The surface that the starting minibinder covered on its target, a phage protein, comprised one face of a helix and an extended stretch near the amino terminus. The structures and outcomes described here were computed rather than measured, and remain unverified predictions.

Target sequence: MADQKFIDIKVIQGGWNVDAGQQPEQASDLYSIAQDVKHRIMESGLARRLLAERNPTLRADVLVQIEQAAEQDERIIPGSVYANETKIGTVELTAKAFDFSDSIDIEVNQ

Starting binder sequence: SEVYVKSLKDFIEEGKKIIEEIEANGGKHPEDEVELVRLNTEDRNMAIIYDSKNRTYIFEDGDISLTLSEEQMLSLLDYFEEELKNQ

Predicted complex (target, then binder):
């Protein structure tokens, strides 16, 4: 039987200053963007590749590809995505979306 | 957590109630970070966490974590409430 490990990606919105707390639809839009970015990364197979990669340099290359995959969402500001492996099998991503003053943080757990 | 609930409906109701109580008390809470309410079932794992130092609410839904103002957190709960009405 194949032994499958799962990587959970956490989208963690970093600290930010909220412009006006008067735009209720923007909170649900931010939630949807976070879910879509997580889904894109999981569908890309890059999380599985990170699990399988033991070479630290090659793991760093996969993290860059994860950043690039997140940036494919046109609501994400190019160059705003940072992927950081906080421990073996756990990746935290931060990102900024257009039309929001907020940062999005994503954490991938293996 | 101060409250554990078993349905999205209860999550919304208890979340709004506790947020209103915190804000009525000027945003003060004895703990720096406290989990206010959690919905943890086979299909869902959501929580609202209050950061009293920054006076912000952290909404967790599985792997997603959003830091929101009071108004944004209440607005997100209203969004979920509208989804319940459409079921």
């Amino acid at each position: 039987m194949a032994d499958q490990k799962f990587i959970d990606i956490k989208v963690i919105q970093g600290g930010w200053n909220v412009d006006a707390g008067q735009q209720p639809e923007q909170a649900s839009d931010l939630y949807s963007i976070a879910q879509d970015v997580k889904h894109r990364i999981m569908e890309s197979g890059l999380a599985r590749r990170l699990l399988a990669e033991r070479n630290p340099t090659l793991r760093a290359d996969v993290l860059v590809q994860i950043e690039q995959a997140a940036e494919q969402d046109e609501r994400i500001i190019p160059g705003s995505v940072y992927a950081n492996e906080t421990k073996i099998g756990t990746v935290e991503l931060t990102a900024k979306a257009f039309d929001f003053s907020d940062s999005i943080d994503i954490e991938v757990n293996q | 957590s101060e409250v554990y609930v078993k349905s999205l409906k209860d999550f919304i109701e208890e979340g709004k109630k506790i947020i209103e109580e915190i804000e009525a008390n000027g945003g003060k809470h004895p703990e720096d970070e406290v989990e206010l309410v959690r919905l943890n079932t086979e299909d869902r794992n959501m929580a609202i966490i209050y950061d009293s130092k920054n006076r912000t609410y952290i909404f967790e839904d599985g792997d997603i974590s959003l830091t929101l103002s009071e108004e944004q957190m209440l607005s997100l709960l209203d969004y979920f409430e509208e989804e319940l009405k459409n079921q």

Target Tyr31 lay among binder Phe59, Asp61, Ile64, Leu66 and Phe80. The binder's fourth strand paired with the target backbone around Val11 and Gln13, while its second helix covered target Pro24, Ala27 and Ser28. Each variant was made from the best design so far, called the working design, and every substitution was in the binder.

When introduced into this binder, Leu76Ser was predicted to impair binding severely. Leu76, in the binder's second helix, had rested against target Ala27 and Ser28, and with serine no reliable binding arrangement emerged. A small polar side chain probably could not replace that nonpolar packing, and leucine was retained.

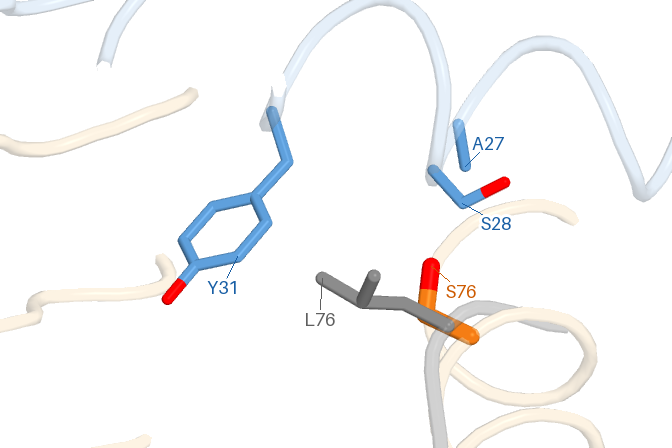
Leu76Ser is overlaid on the earlier pose, with the old side chain gray, the new one orange, and target Ala27, Ser28 and Tyr31 blue. Each close-up shows one of several predicted models, with close polar atoms joined by dashes; the text goes by what most predictions agree on, which may be fewer bonds.

For Asp63Glu/Leu76Met, the modelled interface was about as good as that of the working design. In the binder loop, glutamate kept the salt bridge to target Lys38 but gave up packing against target Ile9 and Lys10. Methionine preserved the leucine's contacts and also reached target Tyr31. Both substitutions conserved side-chain character, which may explain the tie, and neither was adopted.

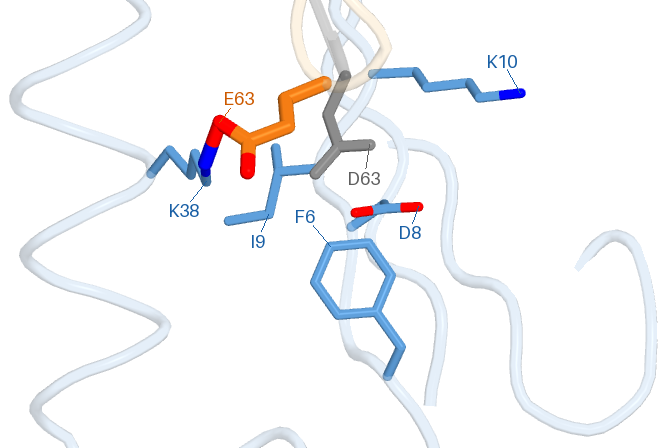
Asp63Glu is shown with target Asp8, Ile9, Lys10 and Lys38.

With Glu71Asp in the binder, the complex was expected to be about as stable as before. Shortening this second-helix residue traded a hydrogen bond to the backbone of target Gly21 for contact with target Pro24, while binder Leu68 met target Ala27. The changes apparently balanced, and Glu71 stayed in the binder.

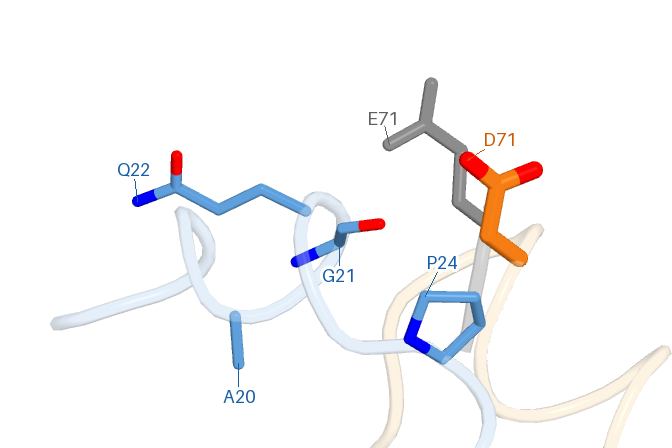
Glu71Asp appears beside target Ala20, Gly21, Gln22 and Pro24.

Under Ser65Thr/Ser75Glu, predicted affinity went up. The binder shifted, and the backbone partners of its strand residue 65 changed from target Val11 and Gln13 to Ile9 and Val11. Binder Ser75 had touched target Pro24, whereas glutamate lay against target Glu25 and Gln26 and hydrogen-bonded to the backbone of Ala27 and Ser28 and to the Ser28 side chain. A carboxylate suits the exposed amide groups at the start of a helix, although this variant did not separate the two substitutions. Both entered the working design.

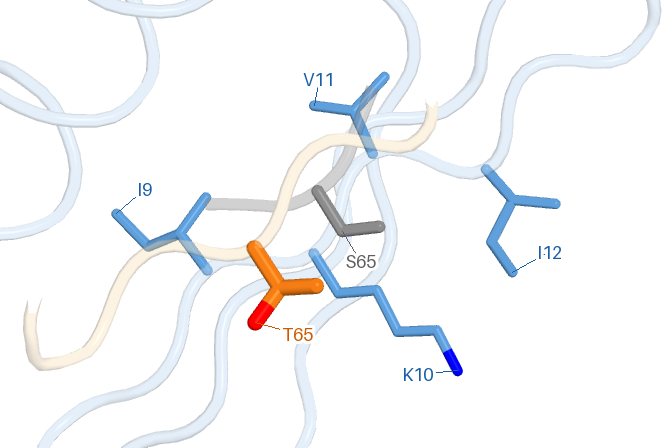
Ser65Thr is shown with target Ile9, Lys10, Val11 and Ile12.

According to the model, Gly26Asp/Glu75Lys probably lowered affinity sharply. Binder Gly26, in a loop, had no lasting target contact, while binder Glu75 had engaged the start of the target helix. The variant could not be placed with confidence and was set aside. Lysine cannot accept glutamate's hydrogen bonds, but replacing the glycine might also have strained the loop.

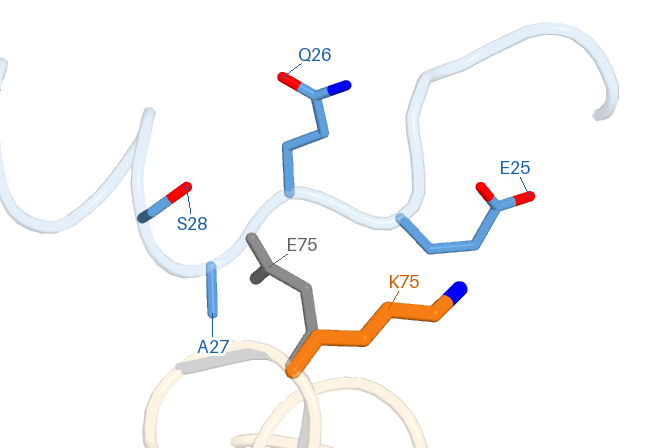
Glu75Lys is overlaid on the earlier pose beside target Glu25, Gln26, Ala27 and Ser28.

Introducing Arg44Ile/Glu70Tyr greatly improved predicted binding. Neither loop position 44 nor helix position 70 of the binder touched the target consistently, before or after, so direct contacts did not explain the gain. The binder shifted, however: its Thr65 exchanged backbone pairing with target Val11 for Asp105, and its Leu66 moved from target Val11 to Ile104. Binder Asp63 also approached the like-charged target Glu107. Both substitutions were carried forward.

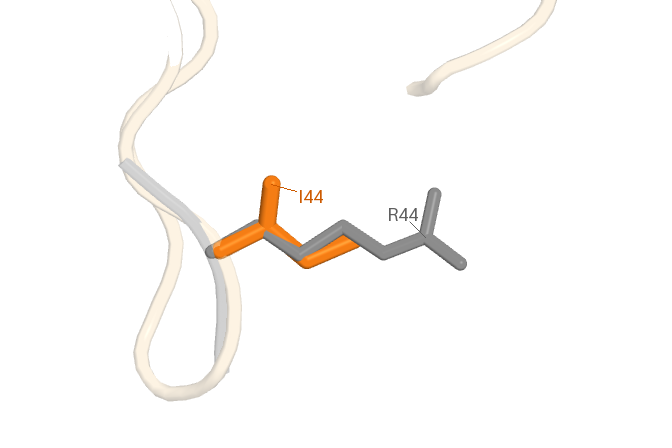
Arg44Ile is shown with the old binder laid onto the new pose and no target residue near enough to draw.

The interface computed for Phe59Ile/Glu75Gln was far poorer than that of the working design. Phe59, on the binder's third strand, had leaned on target Tyr31, and binder Glu75 had bonded to target Ala27 and Ser28. No dependable complex remained, and the pair was dropped. Loss of the aromatic ring, the negative charge or both could have been responsible.

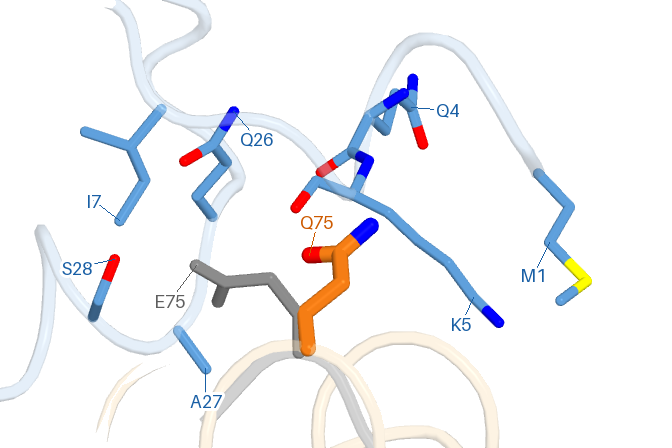
Glu75Gln is overlaid on the earlier pose, with target residues including Gln26, Ala27 and Ser28.

Once the binder acquired Glu71Arg/Glu75Leu, the complex was predicted to be much less stable. Binder Glu71 had by then no persistent contact to lose, whereas leucine could not reproduce the hydrogen bonds of binder Glu75. The binder's placement became uncertain, perhaps also because its second helix had lost two acids and gained a base. Both glutamates were kept.

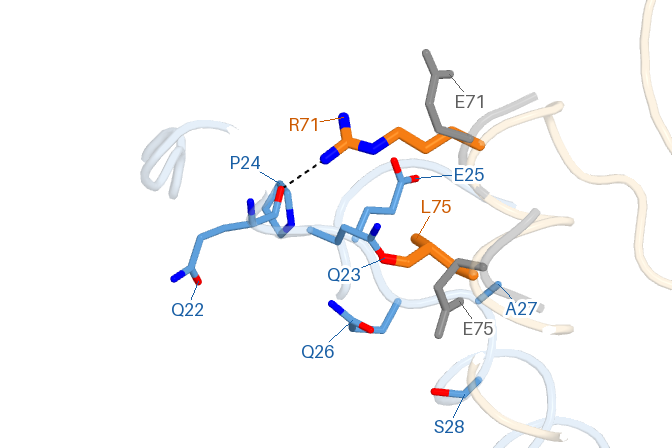
Glu71Arg/Glu75Leu is shown along the target segment from Gln22 to Ser28.

Under Leu84Glu, computed affinity fell steeply. Neither side chain, late in the binder's second helix, made sustained contact with the target. Nevertheless, binder Ile64 left target Tyr31 and met Lys38, and binder Gln72 lost a hydrogen bond to the backbone of target Glu25. The new charge may have disturbed the binder's own packing, and the variant was discarded.

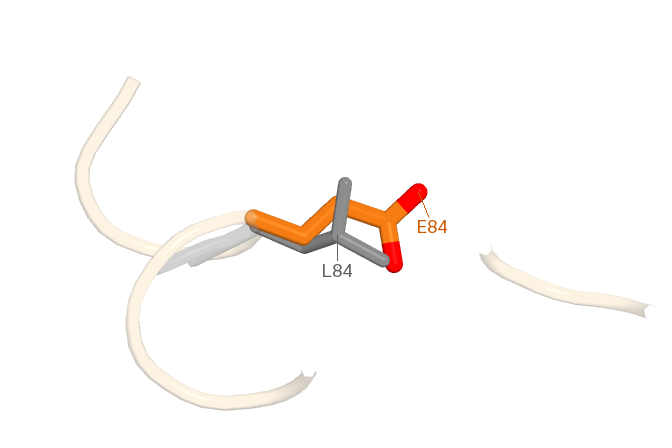
Leu84Glu is shown with the old binder laid onto the new pose and no target residue within drawing range.

The model indicated that Ile64Asn/Leu76Asn probably weakened binding greatly. Ile64, on the binder's fourth strand, had nestled against target Tyr31, Ala34 and Gln35, and binder Leu76 against target Ala27, Ser28 and Tyr31. The variant found no convincing position and was rejected. Polar amides were presumably poor partners for this largely nonpolar helix face.

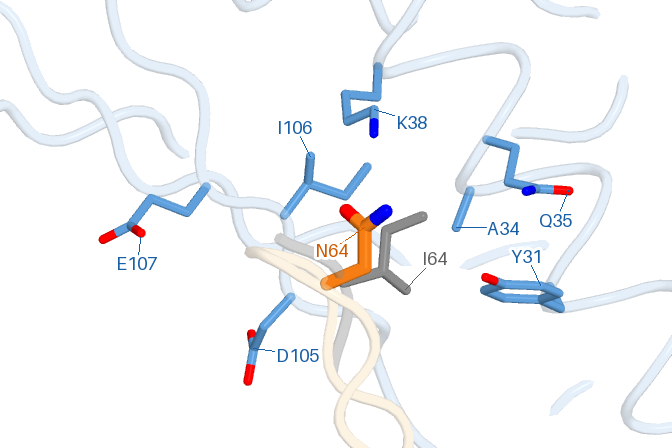
Ile64Asn is overlaid on the earlier pose, with target residues including Tyr31, Ala34, Gln35 and Ile106.

Introduced alone, Glu75Lys severely impaired modelled binding. The hydrogen bonds to target Ala27 and Ser28 disappeared, and lysine found no regular partner. Binder Leu68 and Leu76 also lost target Ala27, and binder Gln72 released target Glu25. This suggested that the glutamate anchored the neighboring interface, and it remained in the working design.

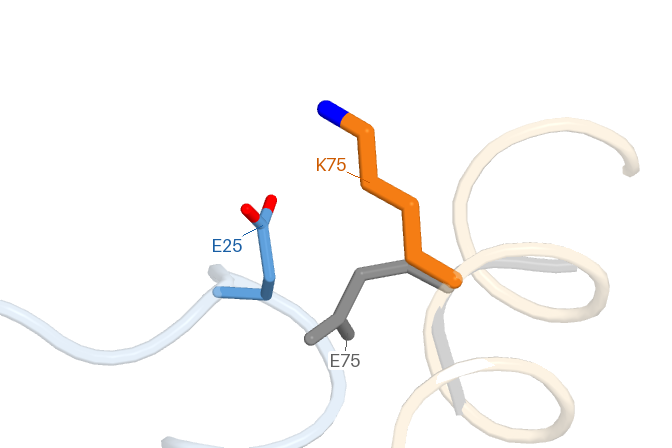
Glu75Lys is shown near target Glu25, with the old binder laid onto the new pose.

For Leu39Val, the predicted interface was better than that of the working design. This position on the binder's first strand had no stable target contact with either residue, so contacts offered no explanation. Valine's preference for strands may have supported the fold. The substitution was adopted.

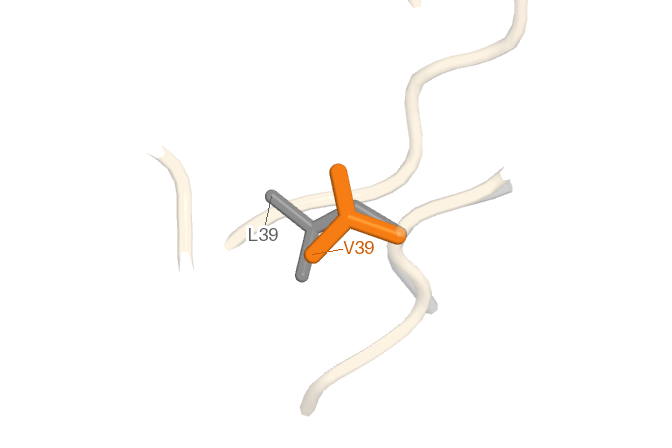
Leu39Val is shown with no target residue close enough to draw.

With Ile64Val/Glu75Ile, the complex was expected to be far less stable. Valine shortened the side chain that had met target Tyr31, Ala34 and Gln35, while isoleucine removed the carboxylate facing target Ala27 and Ser28. No trustworthy arrangement emerged, and neither substitution was kept. Losing the carboxylate may have sufficed, but valine was not tested alone.

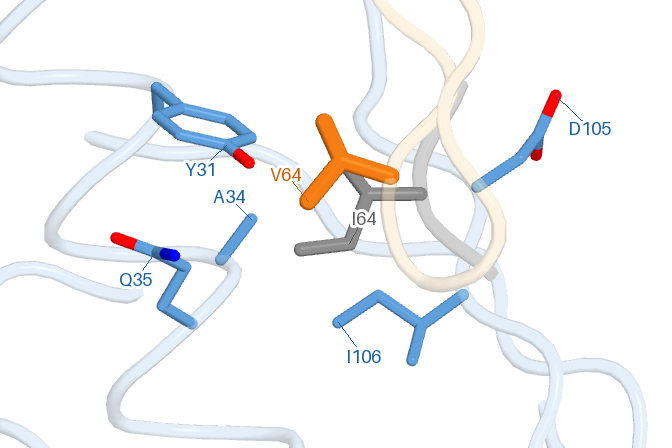
Ile64Val is overlaid on the earlier pose beside target Tyr31, Ala34, Gln35, Asp105 and Ile106.

Under Asp63Asn, predicted affinity held roughly steady. The binder loop lost its salt bridge to target Lys38 but still touched that residue. It also shed the like-charge pairing with target Glu107 and gained a hydrogen bond to that residue's backbone. These effects plausibly cancelled, and aspartate stayed.

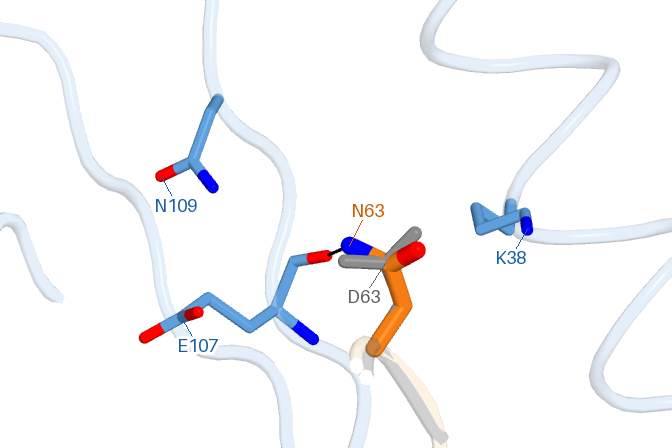
Asp63Asn is shown with target Lys38, Glu107 and Asn109, the old binder being laid onto the new pose.

In the model, Thr65Asp/Glu75Lys probably reduced affinity substantially. The binder shifted, and aspartate kept the backbone pairing with target Asp105 but placed one negative charge beside another. Lysine only grazed target Gln26, without glutamate's hydrogen bonds. Because Glu75Lys had already fared badly alone, any added cost of the repulsion was unclear. The pair was not retained.

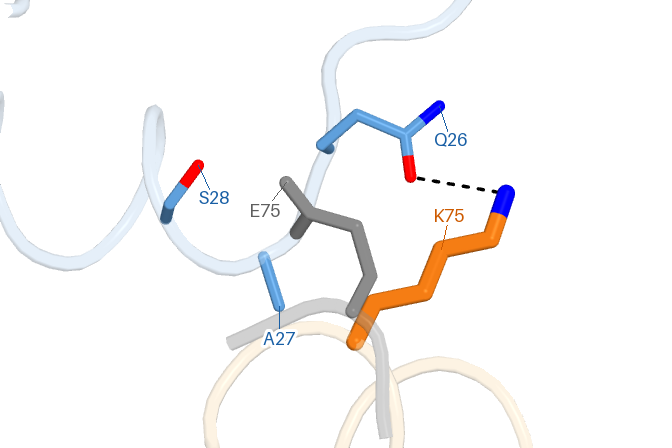
Glu75Lys appears beside target Gln26, Ala27 and Ser28.

When introduced together, Thr65Ile/Glu75Asp were predicted to impair binding greatly. In a shifted pose, isoleucine preserved the backbone pairing with target Asp105 and lay against target Lys10 and Asp105, but binder Thr67 lost target Asp102. Aspartate held none of glutamate's contacts despite having the same charge, which suggested that it was too short to reach the start of the target helix. The working design was unchanged.

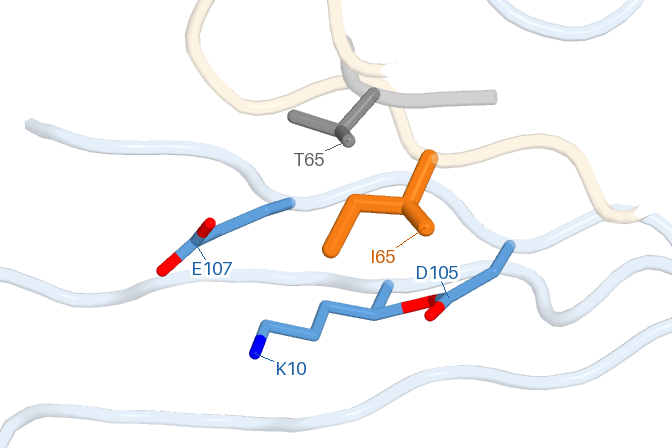
Thr65Ile is shown with target Lys10, Asp105 and Glu107.

The best design overall carried Leu39Val/Arg44Ile/Ser65Thr/Glu70Tyr/Ser75Glu. Its interface was modelled with confidence, and its predicted binding was far better than that of the starting binder.

Final binder sequence: SEVYVKSLKDFIEEGKKIIEEIEANGGKHPEDEVELVRVNTEDINMAIIYDSKNRTYIFEDGDITLTLSYEQMLELLDYFEEELKNQ

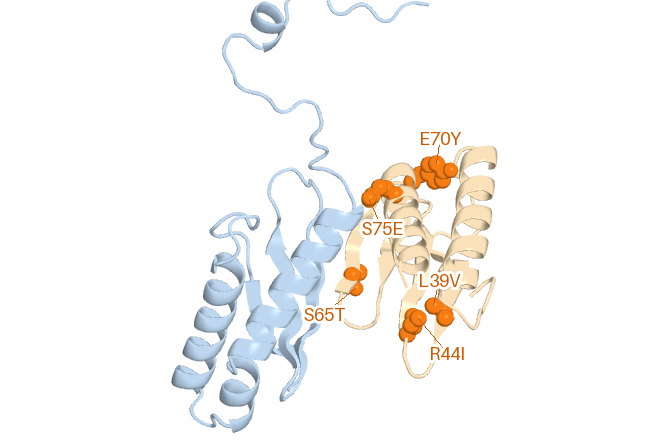
The final complex is shown with the target pale blue, the binder pale orange and the side chains that differ from the start as orange spheres.

The predictions favored a binder that covered the target helix from Ala27 to Gln35, and especially Tyr31, with nonpolar and aromatic side chains. Binder Phe59, Ile64, Leu66, Leu68, Leu76, Tyr79 and Phe80 supplied these, and binder Asp61 added a hydrogen bond to target Tyr31. At binder position 75 they favored glutamate, apparently for both its charge and its reach, since every variant that replaced it fared far worse. Binder Thr65 paired with target Asp105 through its backbone, while binder position 63 tolerated an acid or an amide beside target Lys38. Away from the contacts, binder Val39 and the Ile44 and Tyr70 pair were preferred for reasons that remained uncertain. The changes to avoid in the binder were small polar residues in the nonpolar patch, particularly at position 76, a negative charge in place of Leu84, and loss of the glutamate at position 75.